User: Which surface of the target does this binder cover? The target is CcmA, a bactofilin family protein from Fibrobacter, and the binder is an 86-residue minibinder.

Target: MASKNEQEFTQVGRSVQVNGDIAGKTDLRIAGKVYGNVFIDGELILEKLAIIEGDVKCGTAILAGAIKGNVECNGKLILQDNAKIIGNVKAEQLVINEGAIFQGACDMNETPAGKKEKQSTTSIK

Starting binder: GPPVFSNPRTFEVDGREVIVAEAEGAVRISSPEGHPLMEARLNPEGRKIFILTNPKGESLPYKDNERFVNEAIDLAREKLDEVLAQ

Structure prediction before any mutation:
Amino acid sequence: MASKNEQEFTQVGRSVQVNGDIAGKTDLRIAGKVYGNVFIDGELILEKLAIIEGDVKCGTAILAGAIKGNVECNGKLILQDNAKIIGNVKAEQLVINEGAIFQGACDMNETPAGKKEKQSTTSIK
Amino acid sequence: GPPVFSNPRTFEVDGREVIVAEAEGAVRISSPEGHPLMEARLNPEGRKIFILTNPKGESLPYKDNERFVNEAIDLAREKLDEVLAQ
Repeated sequence: MASKNEQEFTQVGRSVQVNGDIAGKTDLRIAGKVYGNVFIDGELILEKLAIIEGDVKCGTAILAGAIKGNVECNGKLILQDNAKIIGNVKAEQLVINEGAIFQGACDMNETPAGKKEKQSTTSIK
Repeated sequence: GPPVFSNPRTFEVDGREVIVAEAEGAVRISSPEGHPLMEARLNPEGRKIFILTNPKGESLPYKDNERFVNEAIDLAREKLDEVLAQ
């Protein structure tokens, strides 16, 4: 047997509304609504009909619901066919299923030559 | 093994030149320098997917690439449909 998964798992149920940020070292499945930021280090699963209004940072993500805000993943970000993102995305890989709506810019998260030189944002518009 | 992309053709997406190549069941959009930007194909469930990865050696503007990405998806979908209809 390979090593066991030590990562915590957190759920926000369909009838739950969070007004505030969720942060922690956890995987997270959201079926309800979050009005605030979601900053985790594990996998985010956003279920169909679920909503996040705020920024998201995670390890990886599978999105079937809607996010209004910016999304940053360290690895793969998957938009399922009913997903909607309004905001900018930063990820190592973005997989968009047909039917998903993505409105924003994206950055396929490597260290681009232009960014390593400045330590700051030179193009913010 | 990995698909073999062939028949490269040049297109313009949001004012930027791209190269579209075709494989069995897939298309790839690359920069003029040959860096892959997007691949389109069917997943195992038969749904079209569009895969964007890190185009090494390219500095894409984080702002203003929304139109490029959407137009690239439209182009990739069109070319994938042509390949699938073959």

Advisor: It covers the target strand running from Q93 to N97 and the neighbouring stretch out to M108. The binder's fifth strand pairs alongside through backbone hydrogen bonds, with R47 reaching target D81 and R77 reaching target E98. All structures and binding effects here are computed, not measured. Each design is compared with the best so far, the parent sequence.

User: The first design changes N to T at position 43 and F to Q at position 50. Binder N43 grazes target N97, while F50 pairs with I96 and rests against I96 and E98. Would this hurt the binder's grip?

Advisor: Yes, predicted binding is far weaker, and both mutations are dropped. No reliable complex emerges. Glutamine may cover the greasy I96 poorly, though either mutation could be responsible.

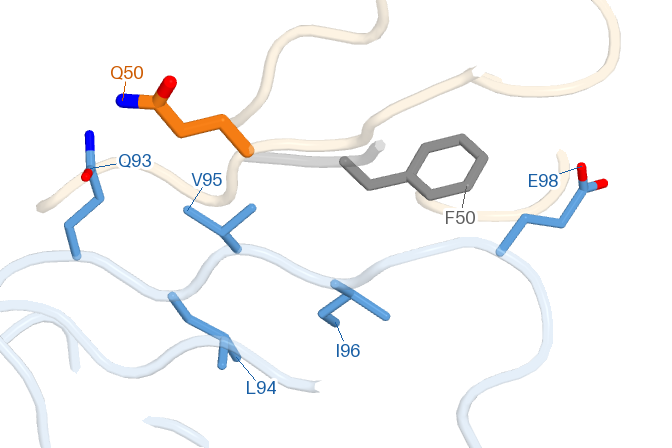
F to Q at position 50, overlaid on the parent pose near target I96 and E98, with the old side chain gray, the new orange and the target blue. Throughout, dashed lines are the polar contacts of just the one model drawn; a bond that most other predictions lack is treated as absent in the text.

User: Take F to Y at position 50, that same ring, with D to L at position 64, which only brushes target A105. Is this going to bind worse?

Advisor: No, better in the prediction, and it becomes the parent sequence. Y50 keeps the ring's packing and adds a hydrogen bond to target E98, while L64 lies against C106 and pairs with its backbone. Either gain could outweigh the contacts lost at binder K48 and E66.

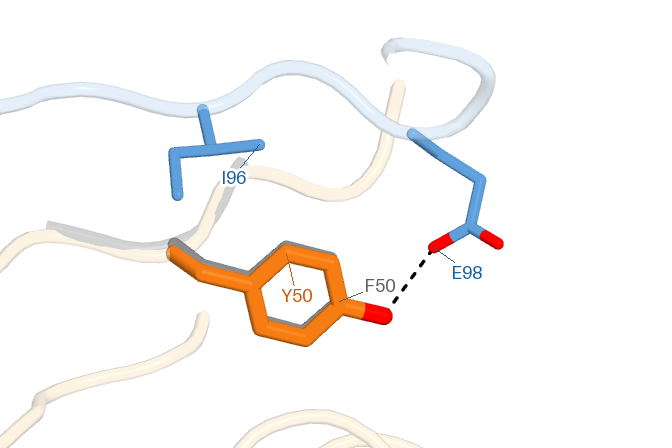
F to Y at position 50, beside target I96 and E98.

User: Binder K48 pairs with target E98, and E66 lies against Q103 and G104. Does K to A at position 48, with E to N at position 66, help or hurt?

Advisor: It hurts predicted binding badly. Both new residues add hydrogen bonding, but Y50 loses its hold on target E98, which may matter more.

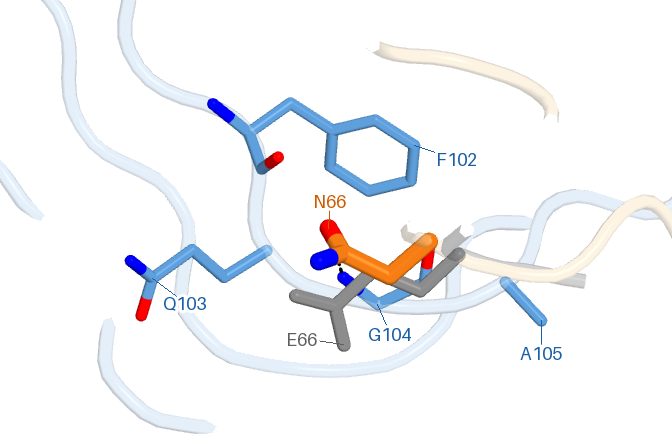
E to N at position 66, beside target Q103 and G104.

User: Would L to M at position 64 and R to K at position 77 loosen the grip? Those residues pack against target C106 and form a salt bridge with E98, respectively.

Advisor: Yes, the modelled grip is much weaker. Both interactions survive, but Y50's hydrogen bond to target E98 disappears. Perhaps arginine holds E98 in place better than lysine does, though the contacts hardly explain so large a drop.

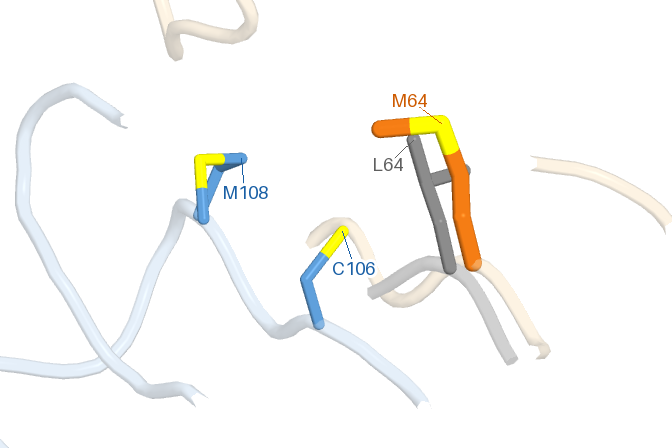
L to M at position 64, near target C106 and M108.

User: Binder R47 touches target N97 and forms a salt bridge with D81, while E58 has no lasting contact. Will R to K at position 47, with E to T at position 58, bind worse?

Advisor: No, about equally in the prediction, so the parent sequence stays. K47 keeps the salt bridge without the packing, and T58 just grazes target E110. Positive charge may be the main need at 47.

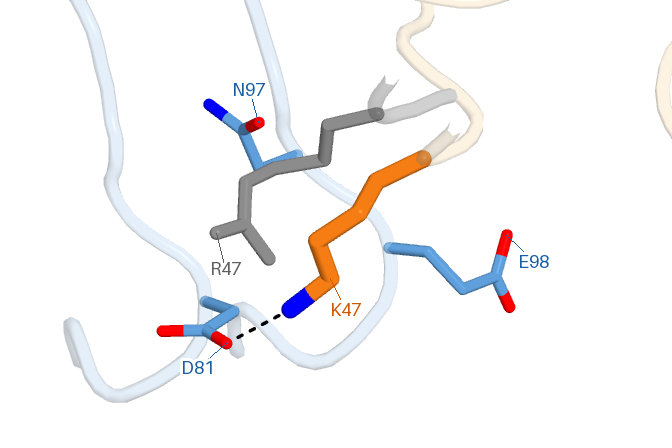
R to K at position 47, near target D81 and N97.

User: Does Y to R at position 50, with R to F at position 77, help or hurt? Both original side chains bond to target E98.

Advisor: It is predicted to hurt severely, leaving no dependable binding arrangement. Moving the charge to 50 apparently cannot replace both the ring over target I96 and the original salt bridge.

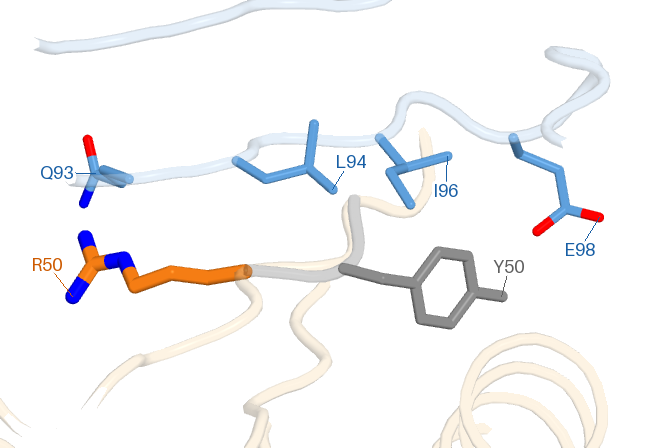
Y to R at position 50, overlaid on the parent pose near target I96 and E98.

User: Would A to I at position 26 and R to Q at position 41 hurt the grip? Neither residue touches the target consistently.

Advisor: No, they are predicted to improve it, giving a new parent sequence. Neither new side chain reaches the target, but binder T53 gains a hydrogen bond to E92's backbone, and G57 gains one to T111. The effect looks indirect, perhaps because isoleucine suits a strand better than alanine, but the mutations cannot be separated.

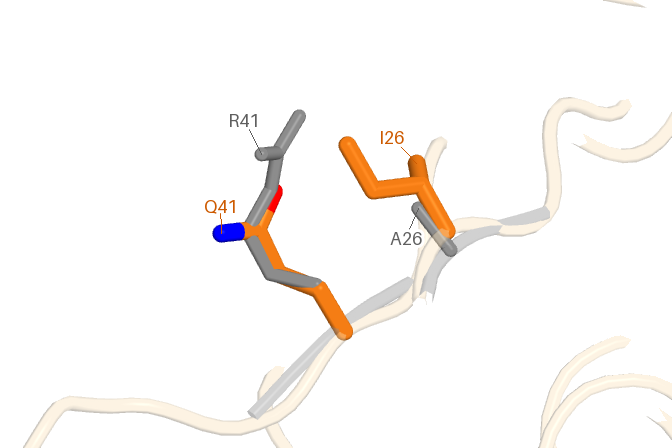
A to I at position 26 and R to Q at position 41, old binder overlaid on the new pose, with no target residue nearby.

User: Binder Y50 covers target I96 and E98, and N54 hydrogen-bonds to the backbones of E92 and M108. Is Y to S at position 50, with N to W at position 54, going to bind worse?

Advisor: Yes, far worse by prediction, with no credible complex. Serine is probably too small to replace the ring, and tryptophan may crowd the loop.

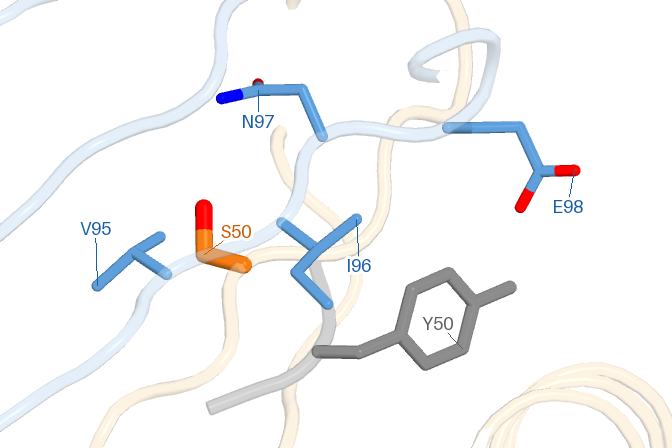
Y to S at position 50, overlaid on the parent pose near target I96 and E98.

User: Does T to S at position 53, with E to A at position 66, help or hurt? T53 bonds to target E92 and touches Q93, while E66 lies along Q103 and G104.

Advisor: It hurts the computed binding greatly. S53 bonds to Q93 instead, A66 scarcely reaches G104, and the binder shifts, parting G57 from target T111. The smaller side chains may brace it less well.

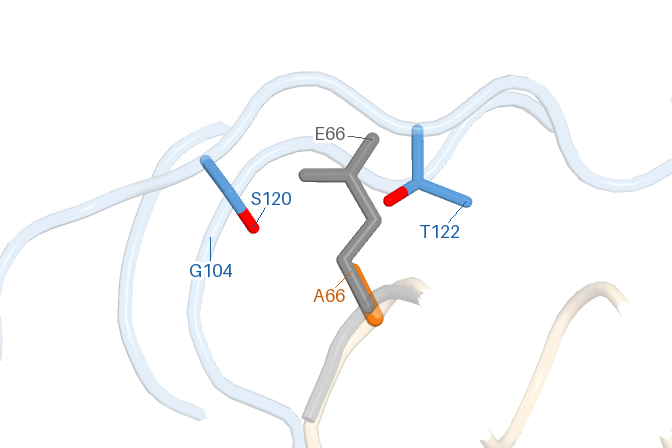
E to A at position 66, old binder overlaid on the new pose, near target G104.

User: Would R to L at position 47 and L to M at position 52 weaken the grip? R47 bridges to target D81, and L52 sits against L94 and M108.

Advisor: Yes, sharply, and the prediction finds no trustworthy pose. Leucine cannot form the salt bridge that lysine preserved, a plausible cause, although M52 may contribute.

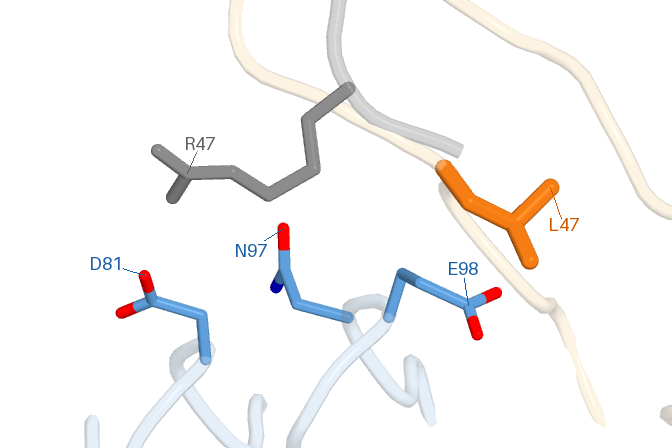
R to L at position 47, overlaid on the parent pose near target D81.

User: Next is K to F at position 48, which pairs with target E98, and L to F at position 52, on L94 and M108. Will it bind worse?

Advisor: Yes, it is predicted to be worse. F48 packs against E98 and F52 additionally reaches I96, but binder I49 leaves V95 and Y50 loses its bond to E98. The added bulk may disturb neighbours along the strand.

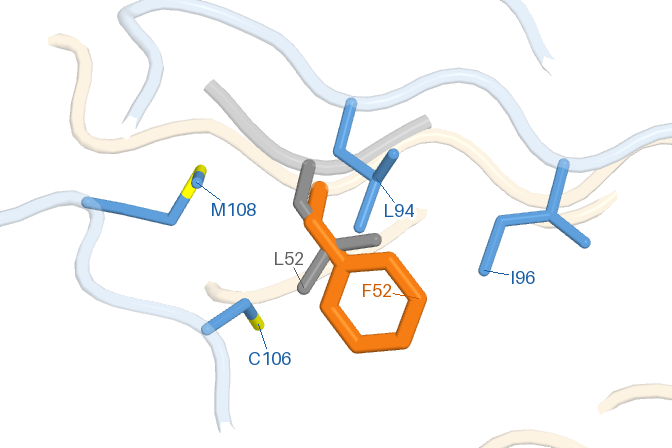
L to F at position 52, among target L94, I96 and M108.

User: Does Y to I at position 50, on target I96 and E98, help or hurt alongside N to F at position 54, which bonds to E92 and M108?

Advisor: It hurts substantially in the model. I50 keeps only the backbone pairing. F54 finds target A91, L94 and C106 but gives up the hydrogen bond to M108. Greasiness alone seems a poor substitute for the original shapes and polar groups.

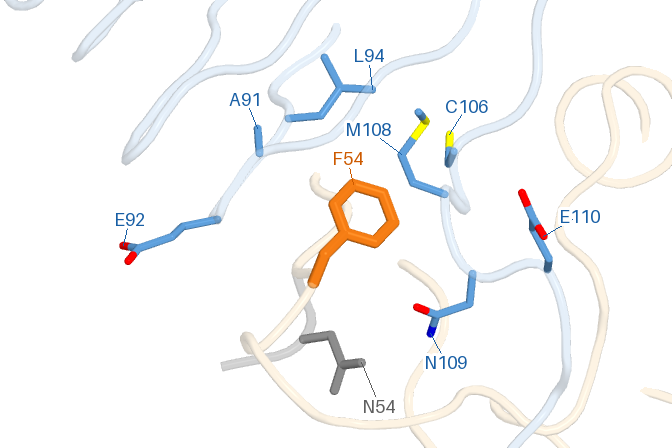
N to F at position 54, among target A91, L94, C106 and M108.

User: Binder I49 rests on target V95 and N97, while K56 has no regular partner. Would I to M at position 49, with K to R at position 56, hurt the grip?

Advisor: No, predicted binding holds steady, and the parent sequence is retained. M49 covers the same residues, probably because it is flexible and hydrophobic. R56 stays free, and binder G57 loses a hydrogen bond to T111 at little apparent cost.

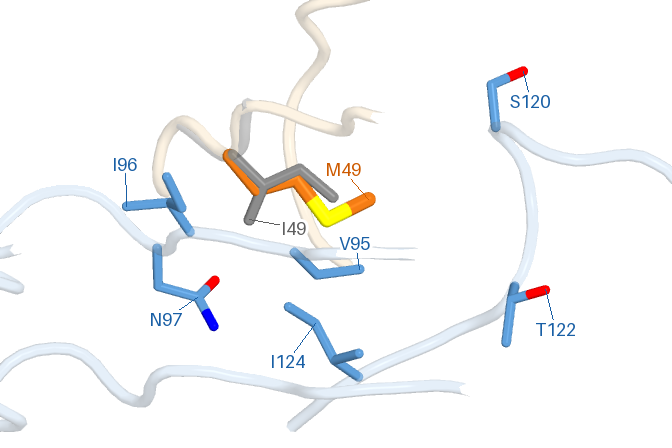
I to M at position 49, old binder overlaid on the new pose, near target V95 and N97.

User: Is I to L at position 49, on that same patch, going to bind worse with S to E at position 59? S59 skims target E110, T111 and A113.

Advisor: Yes, much worse in the prediction, which yields no convincing complex. E59 may repel target E110, or leucine's branching may fit badly where isoleucine and methionine are accepted.

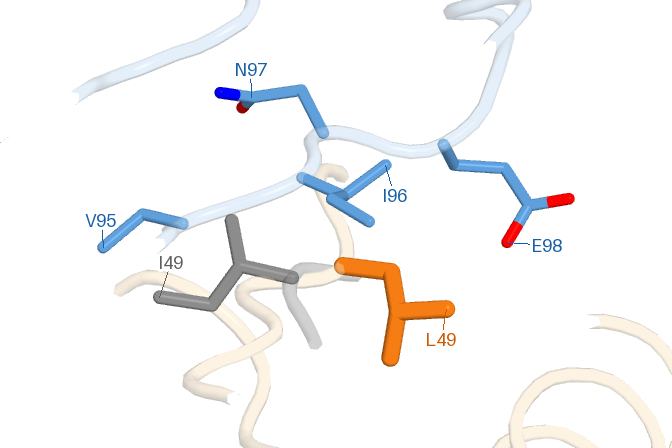
I to L at position 49, overlaid on the parent pose near target V95 and N97.

User: Does I to Y at position 51, with K to D at position 56, help or hurt? I51 touches target Q93 and V95, and K56 has no stable contact.

Advisor: It hurts predicted binding heavily. Y51 touches only V95, binder I49 loses V95, and T53 loses its bond to E92. The ring may crowd the strand, while D56, though unpaired, brings negative charge toward an acidic target surface.

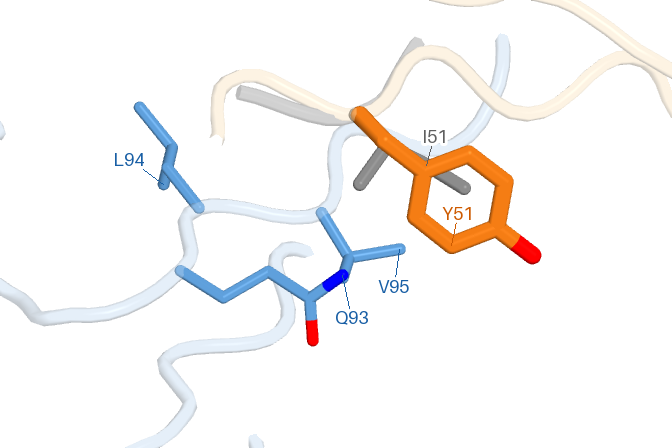
I to Y at position 51, beside target Q93 and V95.

User: Would N to F at position 54 and E to Q at position 66 hurt the grip? N54 bonds to target E92 and M108, and E66 meets Q103 and G104.

Advisor: Yes, the expected loss is large. Q66 preserves the local contacts and F54 packs against C106 and M108, but the binder shifts and its hydrogen bonds from 53, 54 and 57 thin out. Asparagine's amide may anchor this loop, though Q66 cannot be cleared.

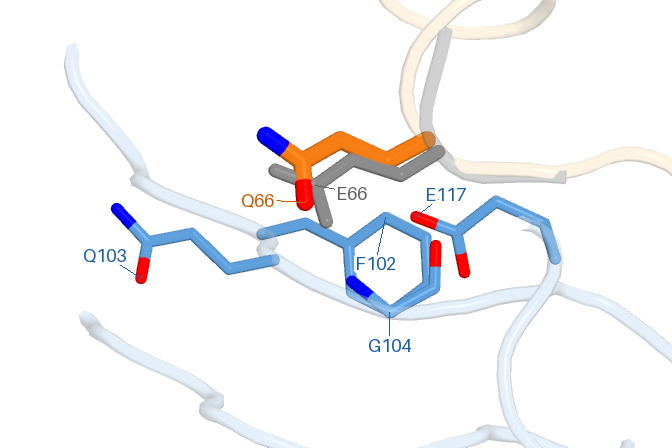
E to Q at position 66, old binder overlaid on the new pose, near target Q103 and G104.

User: Is T to V at position 53, with R to G at position 77, going to bind worse? T53 bonds to target E92 and touches Q93, and R77 bridges to E98.

Advisor: Yes, far worse as modelled. V53 still touches Q93 but has no hydroxyl for E92. G77 loses the salt bridge, Y50's bond to E98 goes too, and glycine may also loosen the helix.

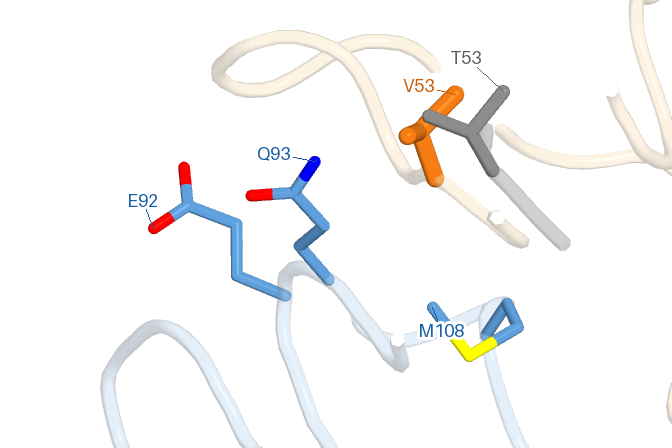
T to V at position 53, near target E92 and Q93.

User: Does K to Y at position 48, with I to V at position 73, help or hurt? K48 pairs with target E98, and I73 lightly touches I96.

Advisor: It hurts a great deal in the prediction. Y48 packs against E98, V73 loses touch, and the binder shifts, separating Y50 from E98. Alanine, phenylalanine and tyrosine at 48 all coincide with losing Y50's hydrogen bond, so lysine may support that arrangement.

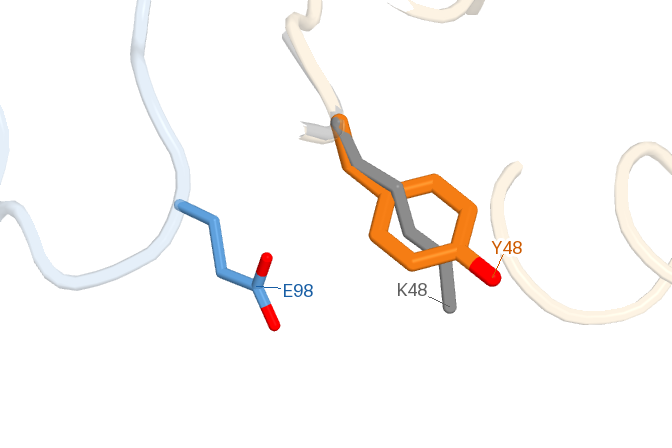
K to Y at position 48, beside target E98.

User: Would Y to M at position 50 and E to F at position 58 hurt the grip? Y50 holds target I96 and E98, while E58 brushes E110.

Advisor: Yes, predicted binding falls steeply. M50 retains only backbone pairing, F58 finds no partner, and binder T53 and G57 lose their hydrogen bonds. This again suggests that 50 needs a ring, although F58 may unsettle the loop.

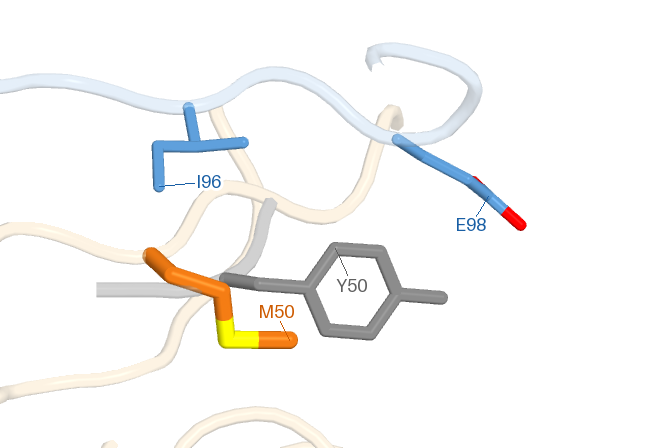
Y to M at position 50, near target I96 and E98.

User: Which design is best overall, and what does this target want?

Advisor: The best carries A to I at position 26, R to Q at position 41, F to Y at position 50 and D to L at position 64. It is predicted to bind far better than the starting design.

Final binder: GPPVFSNPRTFEVDGREVIVAEAEGIVRISSPEGHPLMEAQLNPEGRKIYILTNPKGESLPYKLNERFVNEAIDLAREKLDEVLAQ

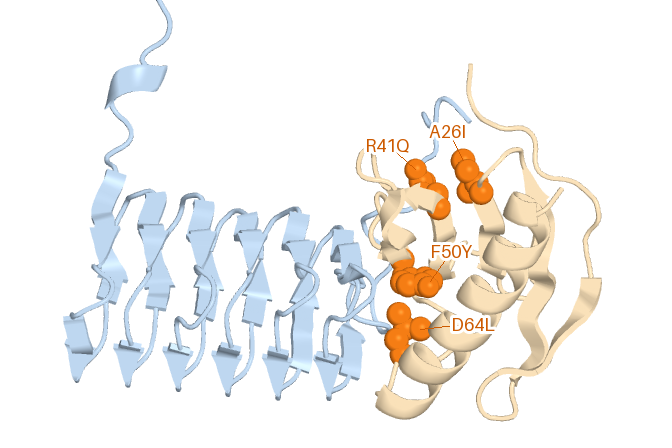
The final complex, target pale blue and binder pale orange, with side chains that differ from the start as orange spheres.

The predictions favor a binder strand paired with target E92 to E98, carrying an aromatic ring at 50, preferably tyrosine, to cover I96 and bond to E98. They favor positive charge around it: arginine or lysine at 47 for target D81, lysine at 48, and arginine at 77 for E98.

Moderate hydrophobic side chains suit the rest of the strand: isoleucine or methionine at 49, isoleucine at 51 and leucine at 52, against target V95, L94 and M108. Binder T53, N54 and G57 supply hydrogen bonds to E92, M108 and T111, while L64 and E66 hold the stretch from Q103 to C106.

Since mutations come in pairs, these preferences are inferences. The predictions disfavor removing the ring at 50, adding rings at 48, 51, 52 or 54, losing the positive charges, and placing new acidic residues in the loop at 56 or 59.